Editing an antibody against the lysozyme inhibitor LprI N-terminal domain-containing protein from Roseobacteraceae

Target: MTAAALLFALPLTIAARADTISERQLSADYAVCLGRLTAVTEHMWLMQDPLADALALRRDWVKALYDATRLLLPGDTPLREQHMMLRIRARRDQEQLLEAGAFSKDSRRARMAEATATRQLFTCHQLVTR

Starting antibody, numbered sequentially along each chain: VH: EVKLEESGGGLVQPGGSLKLSCAASGFTFSEYTLSWVRQTPDKRLELVAATFEIVGLNYYPDSVKGRFTISRDRAKNTLYLQMSSLKSEDTAMYYCTRRSPFGYHGLDYWGQGTLVTVSA VL: DIVMTQSQKFMSTSVGDRVTVTCKASQNVGSRLAWYQQKPGQSPKGLIYSASNRASGVPDRFIGSGSGTDFTLTISNVQSGDLAEYFCQQSYSEPITFGAGTKLELK

Computed backbone of the complex, before any changes:
Amino acid sequence: MTAAALLFALPLTIAARADTISERQLSADYAVCLGRLTAVTEHMWLMQDPLADALALRRDWVKALYDATRLLLPGDTPLREQHMMLRIRARRDQEQLLEAGAFSKDSRRARMAEATATRQLFTCHQLVTR
Amino acid sequence: EVKLEESGGGLVQPGGSLKLSCAASGFTFSEYTLSWVRQTPDKRLELVAATFEIVGLNYYPDSVKGRFTISRDRAKNTLYLQMSSLKSEDTAMYYCTRRSPFGYHGLDYWGQGTLVTVSA
Amino acid sequence: DIVMTQSQKFMSTSVGDRVTVTCKASQNVGSRLAWYQQKPGQSPKGLIYSASNRASGVPDRFIGSGSGTDFTLTISNVQSGDLAEYFCQQSYSEPITFGAGTKLELK
Repeated sequence: MTAAALLFALPLTIAARADTISERQLSADYAVCLGRLTAVTEHMWLMQDPLADALALRRDWVKALYDATRLLLPGDTPLREQHMMLRIRARRDQEQLLEAGAFSKDSRRARMAEATATRQLFTCHQLVTR
Repeated sequence: EVKLEESGGGLVQPGGSLKLSCAASGFTFSEYTLSWVRQTPDKRLELVAATFEIVGLNYYPDSVKGRFTISRDRAKNTLYLQMSSLKSEDTAMYYCTRRSPFGYHGLDYWGQGTLVTVSA
Repeated sequence: DIVMTQSQKFMSTSVGDRVTVTCKASQNVGSRLAWYQQKPGQSPKGLIYSASNRASGVPDRFIGSGSGTDFTLTISNVQSGDLAEYFCQQSYSEPITFGAGTKLELK
């Protein structure tokens, strides 16, 4: 019932109290990071980058964290669907930024897209290195 | 205002070791890919190491893999190249370079270089 | 590794002329090609990125073109200050690789 987070309410008392905003946010953060790392890994494979396989190991580690945090939450179908949609949207958005950064003929758009993709991945590194 | 300044080059015997430094300023150090590129006496340019902070990985071509190590000290805004088991073919001018975060746009800044000579 | 070939090692020209430096990649690199200028005793300087975009401060007479495998750097109205060696570099795949250089000499 009680997760490592602190507070629960009522029939899911430990899960609801431990399922505070921090637990839901952590699972959502892993969903977004998994989506972004998936996009970068696929982009690097497309580009035949020799670092792609090493990055895929990190993506798989984040996937394990994402799966584990979902298992600690109550079986809430809308919540699981929301996190799945966050992951899918994060993957698509990151893929679009990487494509623009690599291939756009508009140099300003390409540079801005690369900068945005960089900022978005930086939060994933902070999350993984804790 | 971006500045890259290399140091630590010199004369070393085969089998020896050397550590190069690159002092960086004028940009957010941790948000860029940084690389070491060398120019051999015949003027050929060759990547010898890159550190991709955005993905947390380093790259080394086969010619130096296992002998060279790239690293950063974020507190000092300094990039390093630790070289060991040096060979005569490692004789070159070593440049610290900055790349876009994903490496798409080439090398936008180069330092002045530091000379490494490997000779008996 | 992607091999970058600059077939001419030396080119002679005169002030006011147009010169074209060529670069060929061993495989398709899209538009992810850069050009560098290196004057005697200096480090390389970025000239063109993404095949055709001039770096900041580069005069309009430097024109990069091409995509895929075949690329050119055209220098119109050559000036004495253009005496340098020119290198192409692909940024499509690691490791990044460079052409062997083309040295532009004035007659």

All structures and changes in binding here are computed predictions, not measurements.

1. What happens with glutamate in place of heavy-chain Val55, lysine in place of heavy-chain Phe102 and tryptophan in place of light-chain Tyr49?

Result: Predicted affinity falls sharply, and the starting design remains the template. The variant cannot be placed reliably on the target. In the template, Val55 rests on target Leu55, Phe102 on target Leu98, Glu114, Ala117 and Leu121, and Tyr49 on target Arg111. Putting charges into the two largely hydrophobic contacts is a plausible cause.

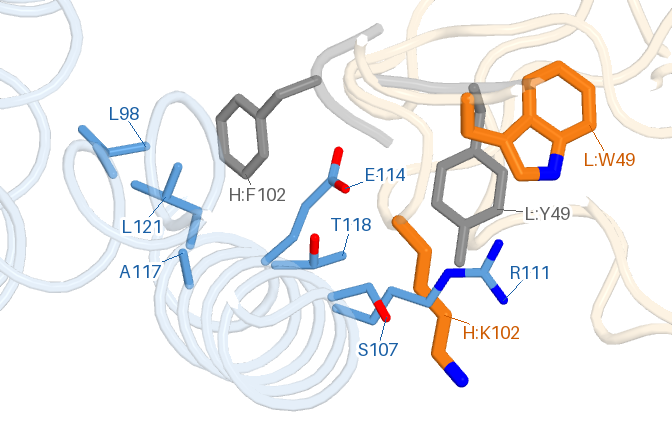
Heavy-chain Lys102 and light-chain Trp49 overlaid on the template's pose near target Leu98, Arg111 and Leu121, with old side chains gray, new ones orange and target residues blue. The close-ups each come from a single predicted structure, whose polar contacts are dashed; some don't hold up in repeat predictions, and the text doesn't count them.

2. How does the heavy chain fare with tyrosine in place of Phe52, asparagine in place of Ile54, tryptophan in place of Tyr59 and leucine in place of Phe102?

Result: There is a large predicted loss, with no dependable pose. The template's Phe52 and Tyr59 lie against target Leu51, and Ile54 against target Thr118 and Leu121. Polar asparagine and a smaller residue at 102 may both weaken the cover over Leu121.

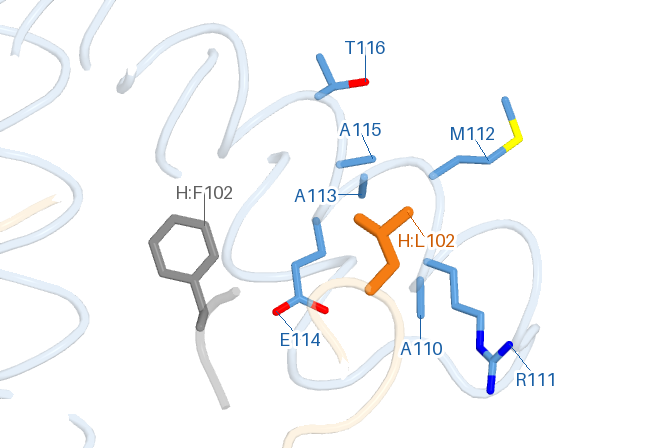
Heavy-chain Leu102 overlaid on the template's pose, with target Ala110 through Thr116.

3. What about aspartate in place of heavy-chain Pro101, leucine in place of heavy-chain Gly103 and tyrosine in place of light-chain Arg32?

Result: Predicted affinity is lower, and the binding position becomes uncertain. Pro101 sits against target Glu114 and Thr118, Gly103 grazes Glu114, and Arg32 leans on target Met47. Aspartate could repel Glu114, while replacing both proline and glycine may reshape the CDR-H3 loop.

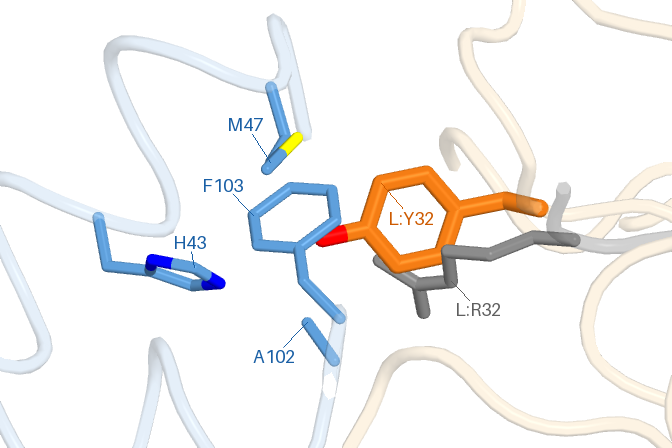
Light-chain tyrosine in place of Arg32, with target His43 and Met47.

4. What does leucine in place of heavy-chain Tyr104 do alone?

Result: The modelled interface deteriorates, and no clear pose emerges. Tyr104 hydrogen-bonds to target His43 and lies against target Gly101, Ala102 and Glu114. Leucine has neither the hydroxyl nor the reach, which this template's pose appears to need.

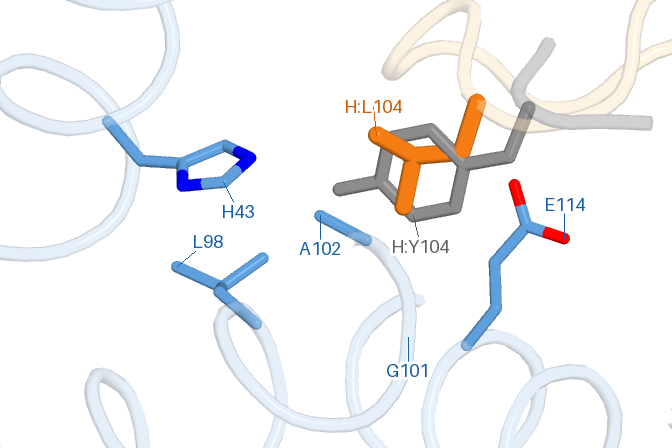
Heavy-chain leucine in place of Tyr104, with target His43, Gly101 and Glu114.

5. Suppose the heavy chain takes leucine in place of Ile54, asparagine in place of Ser100, lysine in place of Pro101 and histidine in place of Tyr104?

Result: Predicted affinity falls, leaving the placement unresolved. Ser100 and Tyr104 supply hydrogen bonds to target Glu114 and His43, respectively, while Ile54 and Pro101 meet target Thr118. The new polar side chains may not reproduce that bonding geometry, but no single edit can be blamed.

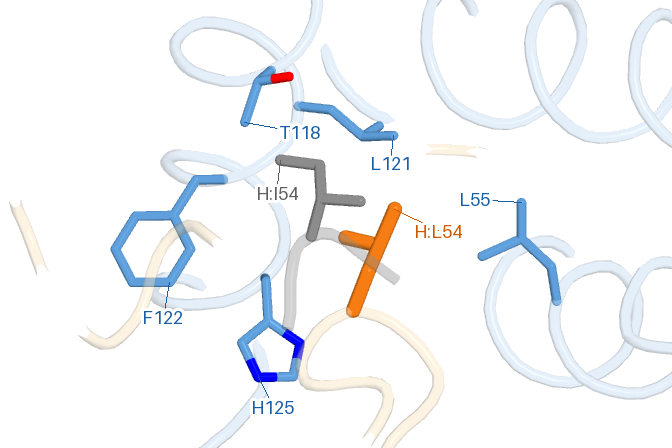
Heavy-chain leucine in place of Ile54, with target Thr118, Leu121 and Phe122.

6. What follows from leucine in place of heavy-chain Phe102, leucine in place of light-chain Tyr49 and tyrosine in place of light-chain Ser93?

Result: This variant brings a predicted loss and no trustworthy pose. It removes the rings lying against target Leu98 and Arg111, and adds bulk where Ser93 only brushes target Met47 and Gln48. Hydrophobic character alone may be insufficient at 102, though the light-chain edits could also be responsible.

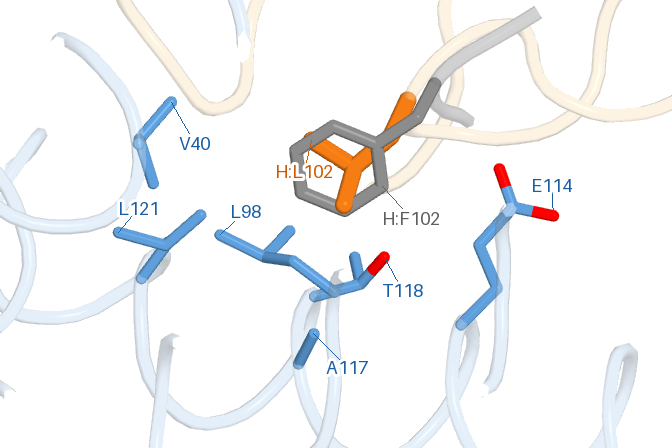
Heavy-chain leucine in place of Phe102, with target Leu98, Ala117 and Leu121.

7. What is the effect of aspartate in place of heavy-chain Phe102, with phenylalanine in place of both light-chain Tyr92 and Ser93?

Result: Predicted affinity is far lower, and the model finds no convincing arrangement. Tyr92 rests on target Met47, a contact phenylalanine could in principle keep. Aspartate is the likelier problem, since it trades a ring among hydrophobic residues for a negative charge beside target Glu114.

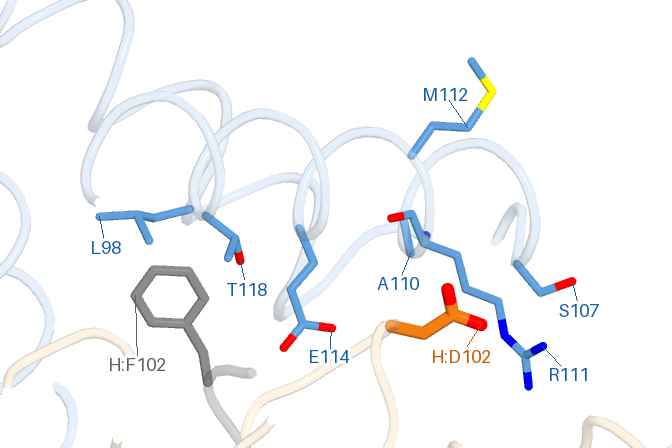
Heavy-chain Asp102 overlaid on the template's pose, with target Leu98, Glu114 and Thr118.

8. What comes of glycine in place of heavy-chain Ser100, serine in place of heavy-chain Tyr104, arginine in place of heavy-chain His105 and glycine in place of light-chain Tyr92?

Result: The modelled interface deteriorates, and its geometry is uncertain. The edits remove the side chains that bond to target Glu114 and His43 and cover target Met47. Arginine at 105, where histidine only skims the target, apparently cannot compensate.

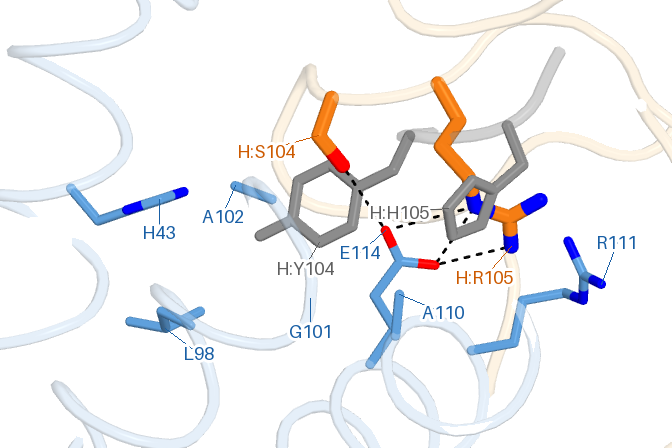
Heavy-chain Ser104 and Arg105, with target His43, Ala110 and Glu114.

9. How does phenylalanine in place of heavy-chain Glu31 fare?

Result: Predicted affinity is lower, with no reliable placement. Glu31 makes only glancing contact with target Thr118, so the contacts do not explain the loss.

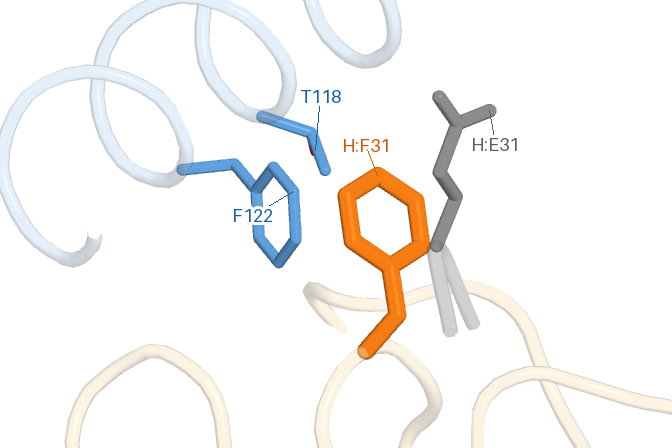
Heavy-chain phenylalanine in place of Glu31, with target Thr118 and Phe122.

10. What if the heavy chain has aspartate in place of Gly56, tyrosine in place of Arg99, arginine in place of Ser100 and valine in place of His105?

Result: Predicted affinity rises, and this variant becomes the template. The pose shifts, and Arg100 forms a salt bridge with target Glu114, replacing serine's hydrogen bond. Asp56 only grazes target Arg58, to which the glycine backbone was bonded, and neither Tyr99 nor Val105 makes steady contact. Heavy-chain Glu31 gains packing on target Arg119 and Phe122, and heavy-chain Tyr32 on target Thr118, while heavy-chain Ile54 and Leu57 lose some of theirs. The charge pair is a plausible contributor, but it is not tested alone.

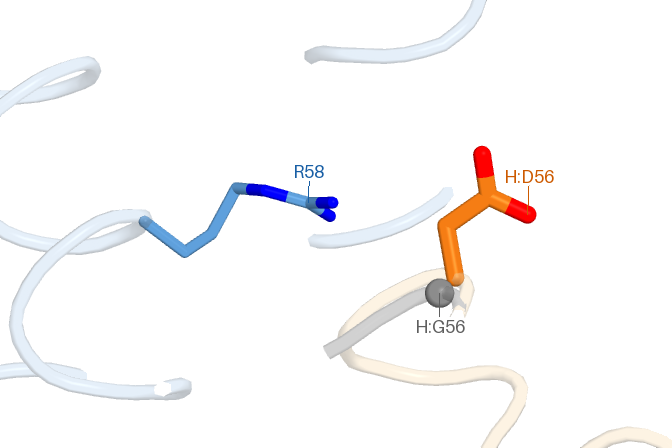
Heavy-chain aspartate in place of Gly56 near target Arg58, with the earlier binder overlaid on the new pose.

11. What does threonine in place of heavy-chain Asn58 do?

Result: The modelled interface improves, and the edit is carried forward. Asn58 has no steady contact, and threonine only brushes target Leu51 and Ala54, so the benefit is probably indirect. The pose moves again: heavy-chain Ile54 regains target Thr118, and heavy-chain Val55 reaches target Leu121 and His125, while heavy-chain Ser30 and Glu31 leave target Phe122. The branched side chain may favor a CDR-H2 shape that seats its hydrophobic neighbors better.

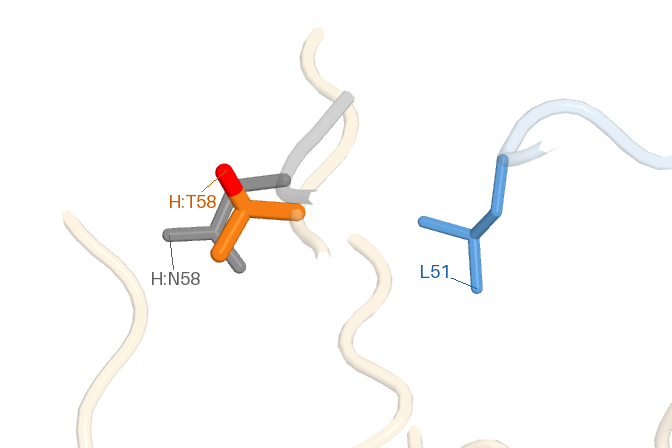
Heavy-chain threonine in place of Asn58 near target Leu51, with the earlier binder overlaid on the new pose.

12. What happens with leucine in place of heavy-chain Ile54, glutamate in place of heavy-chain Tyr99, valine in place of heavy-chain Phe102 and threonine in place of light-chain Ser93?

Result: A large predicted loss leaves the template unchanged, and the variant has no dependable pose. In the template, Tyr99 now hydrogen-bonds to target Asp49, and Phe102 nestles among target Val40, Met44, Leu98, Ala117, Thr118 and Leu121. Glutamate could repel Asp49, and valine probably underfills the hydrophobic site. Ile54's contacts with target Thr118 and Phe122, and Ser93's backbone bond to target Gln48, may also suffer.

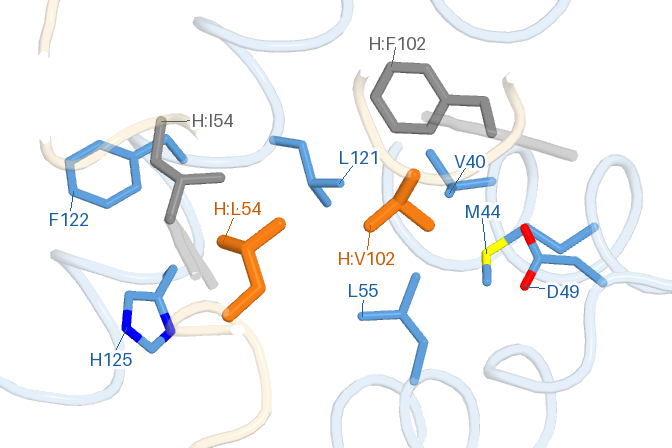
Heavy-chain Val102 and Leu54, with target Val40, Met44, Leu121 and Phe122.

13. On the current template, what does leucine in place of heavy-chain Tyr104 do?

Result: Predicted affinity is higher, and the edit joins the template. After the pose shifts, Tyr104 no longer bonds to target His43 and only grazes target Met47, whereas leucine settles against target Pro50. The same edit gives a predicted loss in variant 4. The likely difference is that it now sacrifices little and adds a hydrophobic contact.

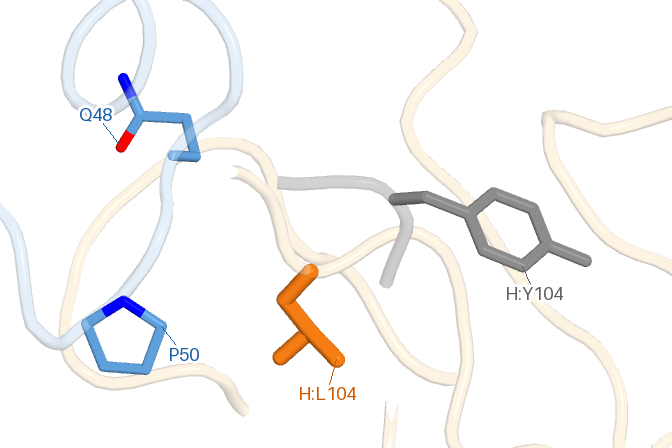
Heavy-chain leucine in place of Tyr104 near target Gln48 and Pro50, with the earlier binder overlaid on the new pose.

14. What about valine in place of heavy-chain Ile54, isoleucine in place of heavy-chain Leu57 and valine in place of light-chain Glu94?

Result: There is a predicted gain, and these edits are kept. Val54 retains target Thr118 and Phe122 and adds Leu121, while Ile57 covers target Leu51, Ala54 and Leu55 as leucine did. Val94 stays on target Pro50 but removes a negative charge close to target Asp53. Nearby, heavy-chain Leu47 gains Pro50 and heavy-chain Tyr99 loses it. Reduced repulsion and closer packing may both help, though their shares cannot be separated.

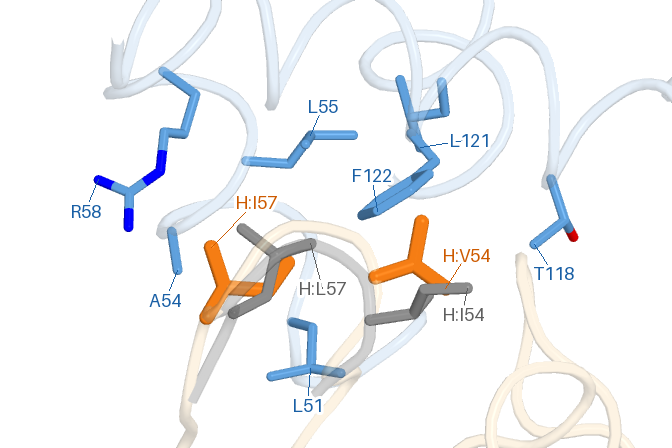
Heavy-chain Ile57 and Val54, with target Leu51, Leu55, Thr118 and Phe122.

The best design overall is variant 14, which also carries the edits of variants 10, 11 and 13. Its modelled interface is confident, and its predicted affinity is far higher than at the start.

Final antibody: VH: EVKLEESGGGLVQPGGSLKLSCAASGFTFSEYTLSWVRQTPDKRLELVAATFEVVDITYYPDSVKGRFTISRDRAKNTLYLQMSSLKSEDTAMYYCTRYRPFGLVGLDYWGQGTLVTVSA VL: DIVMTQSQKFMSTSVGDRVTVTCKASQNVGSRLAWYQQKPGQSPKGLIYSASNRASGVPDRFIGSGSGTDFTLTISNVQSGDLAEYFCQQSYSVPITFGAGTKLELK

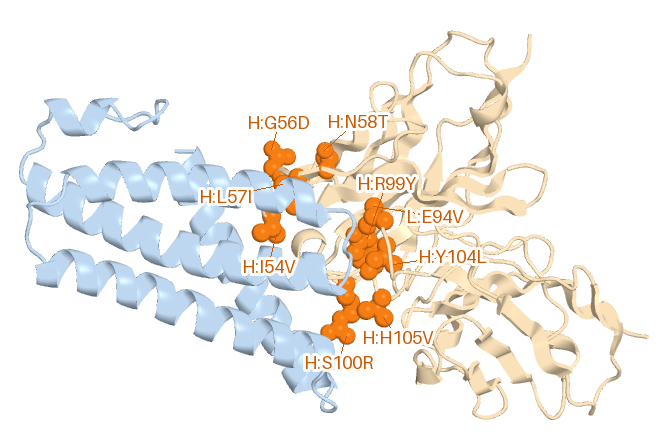
The final complex, with the target pale blue, the antibody pale orange and side chains that differ from the start as orange spheres.

What does this target want from a binder? The predictions favor a large aromatic residue at heavy-chain 102, filling the site around target Val40, Met44, Leu98 and Leu121. Every variant replacing that phenylalanine shows a predicted loss, though always alongside other edits. Branched hydrophobic side chains suit heavy-chain 54, 55 and 57, covering target Leu51, Leu55, Leu121 and Phe122. Target Pro50 draws nonpolar contact from heavy-chain Leu47, Tyr59 and Leu104 and light-chain Val94.

For polar contacts, the predictions favor heavy-chain Arg100 against target Glu114 and heavy-chain Tyr99 against target Asp49, with the backbone at heavy-chain 55 and 56 bonding to target Arg58. They argue against charges in the hydrophobic sites, acidic side chains near target Asp49, Asp53 or Glu114, and removing a side chain whose hydrogen bond the current pose relies on.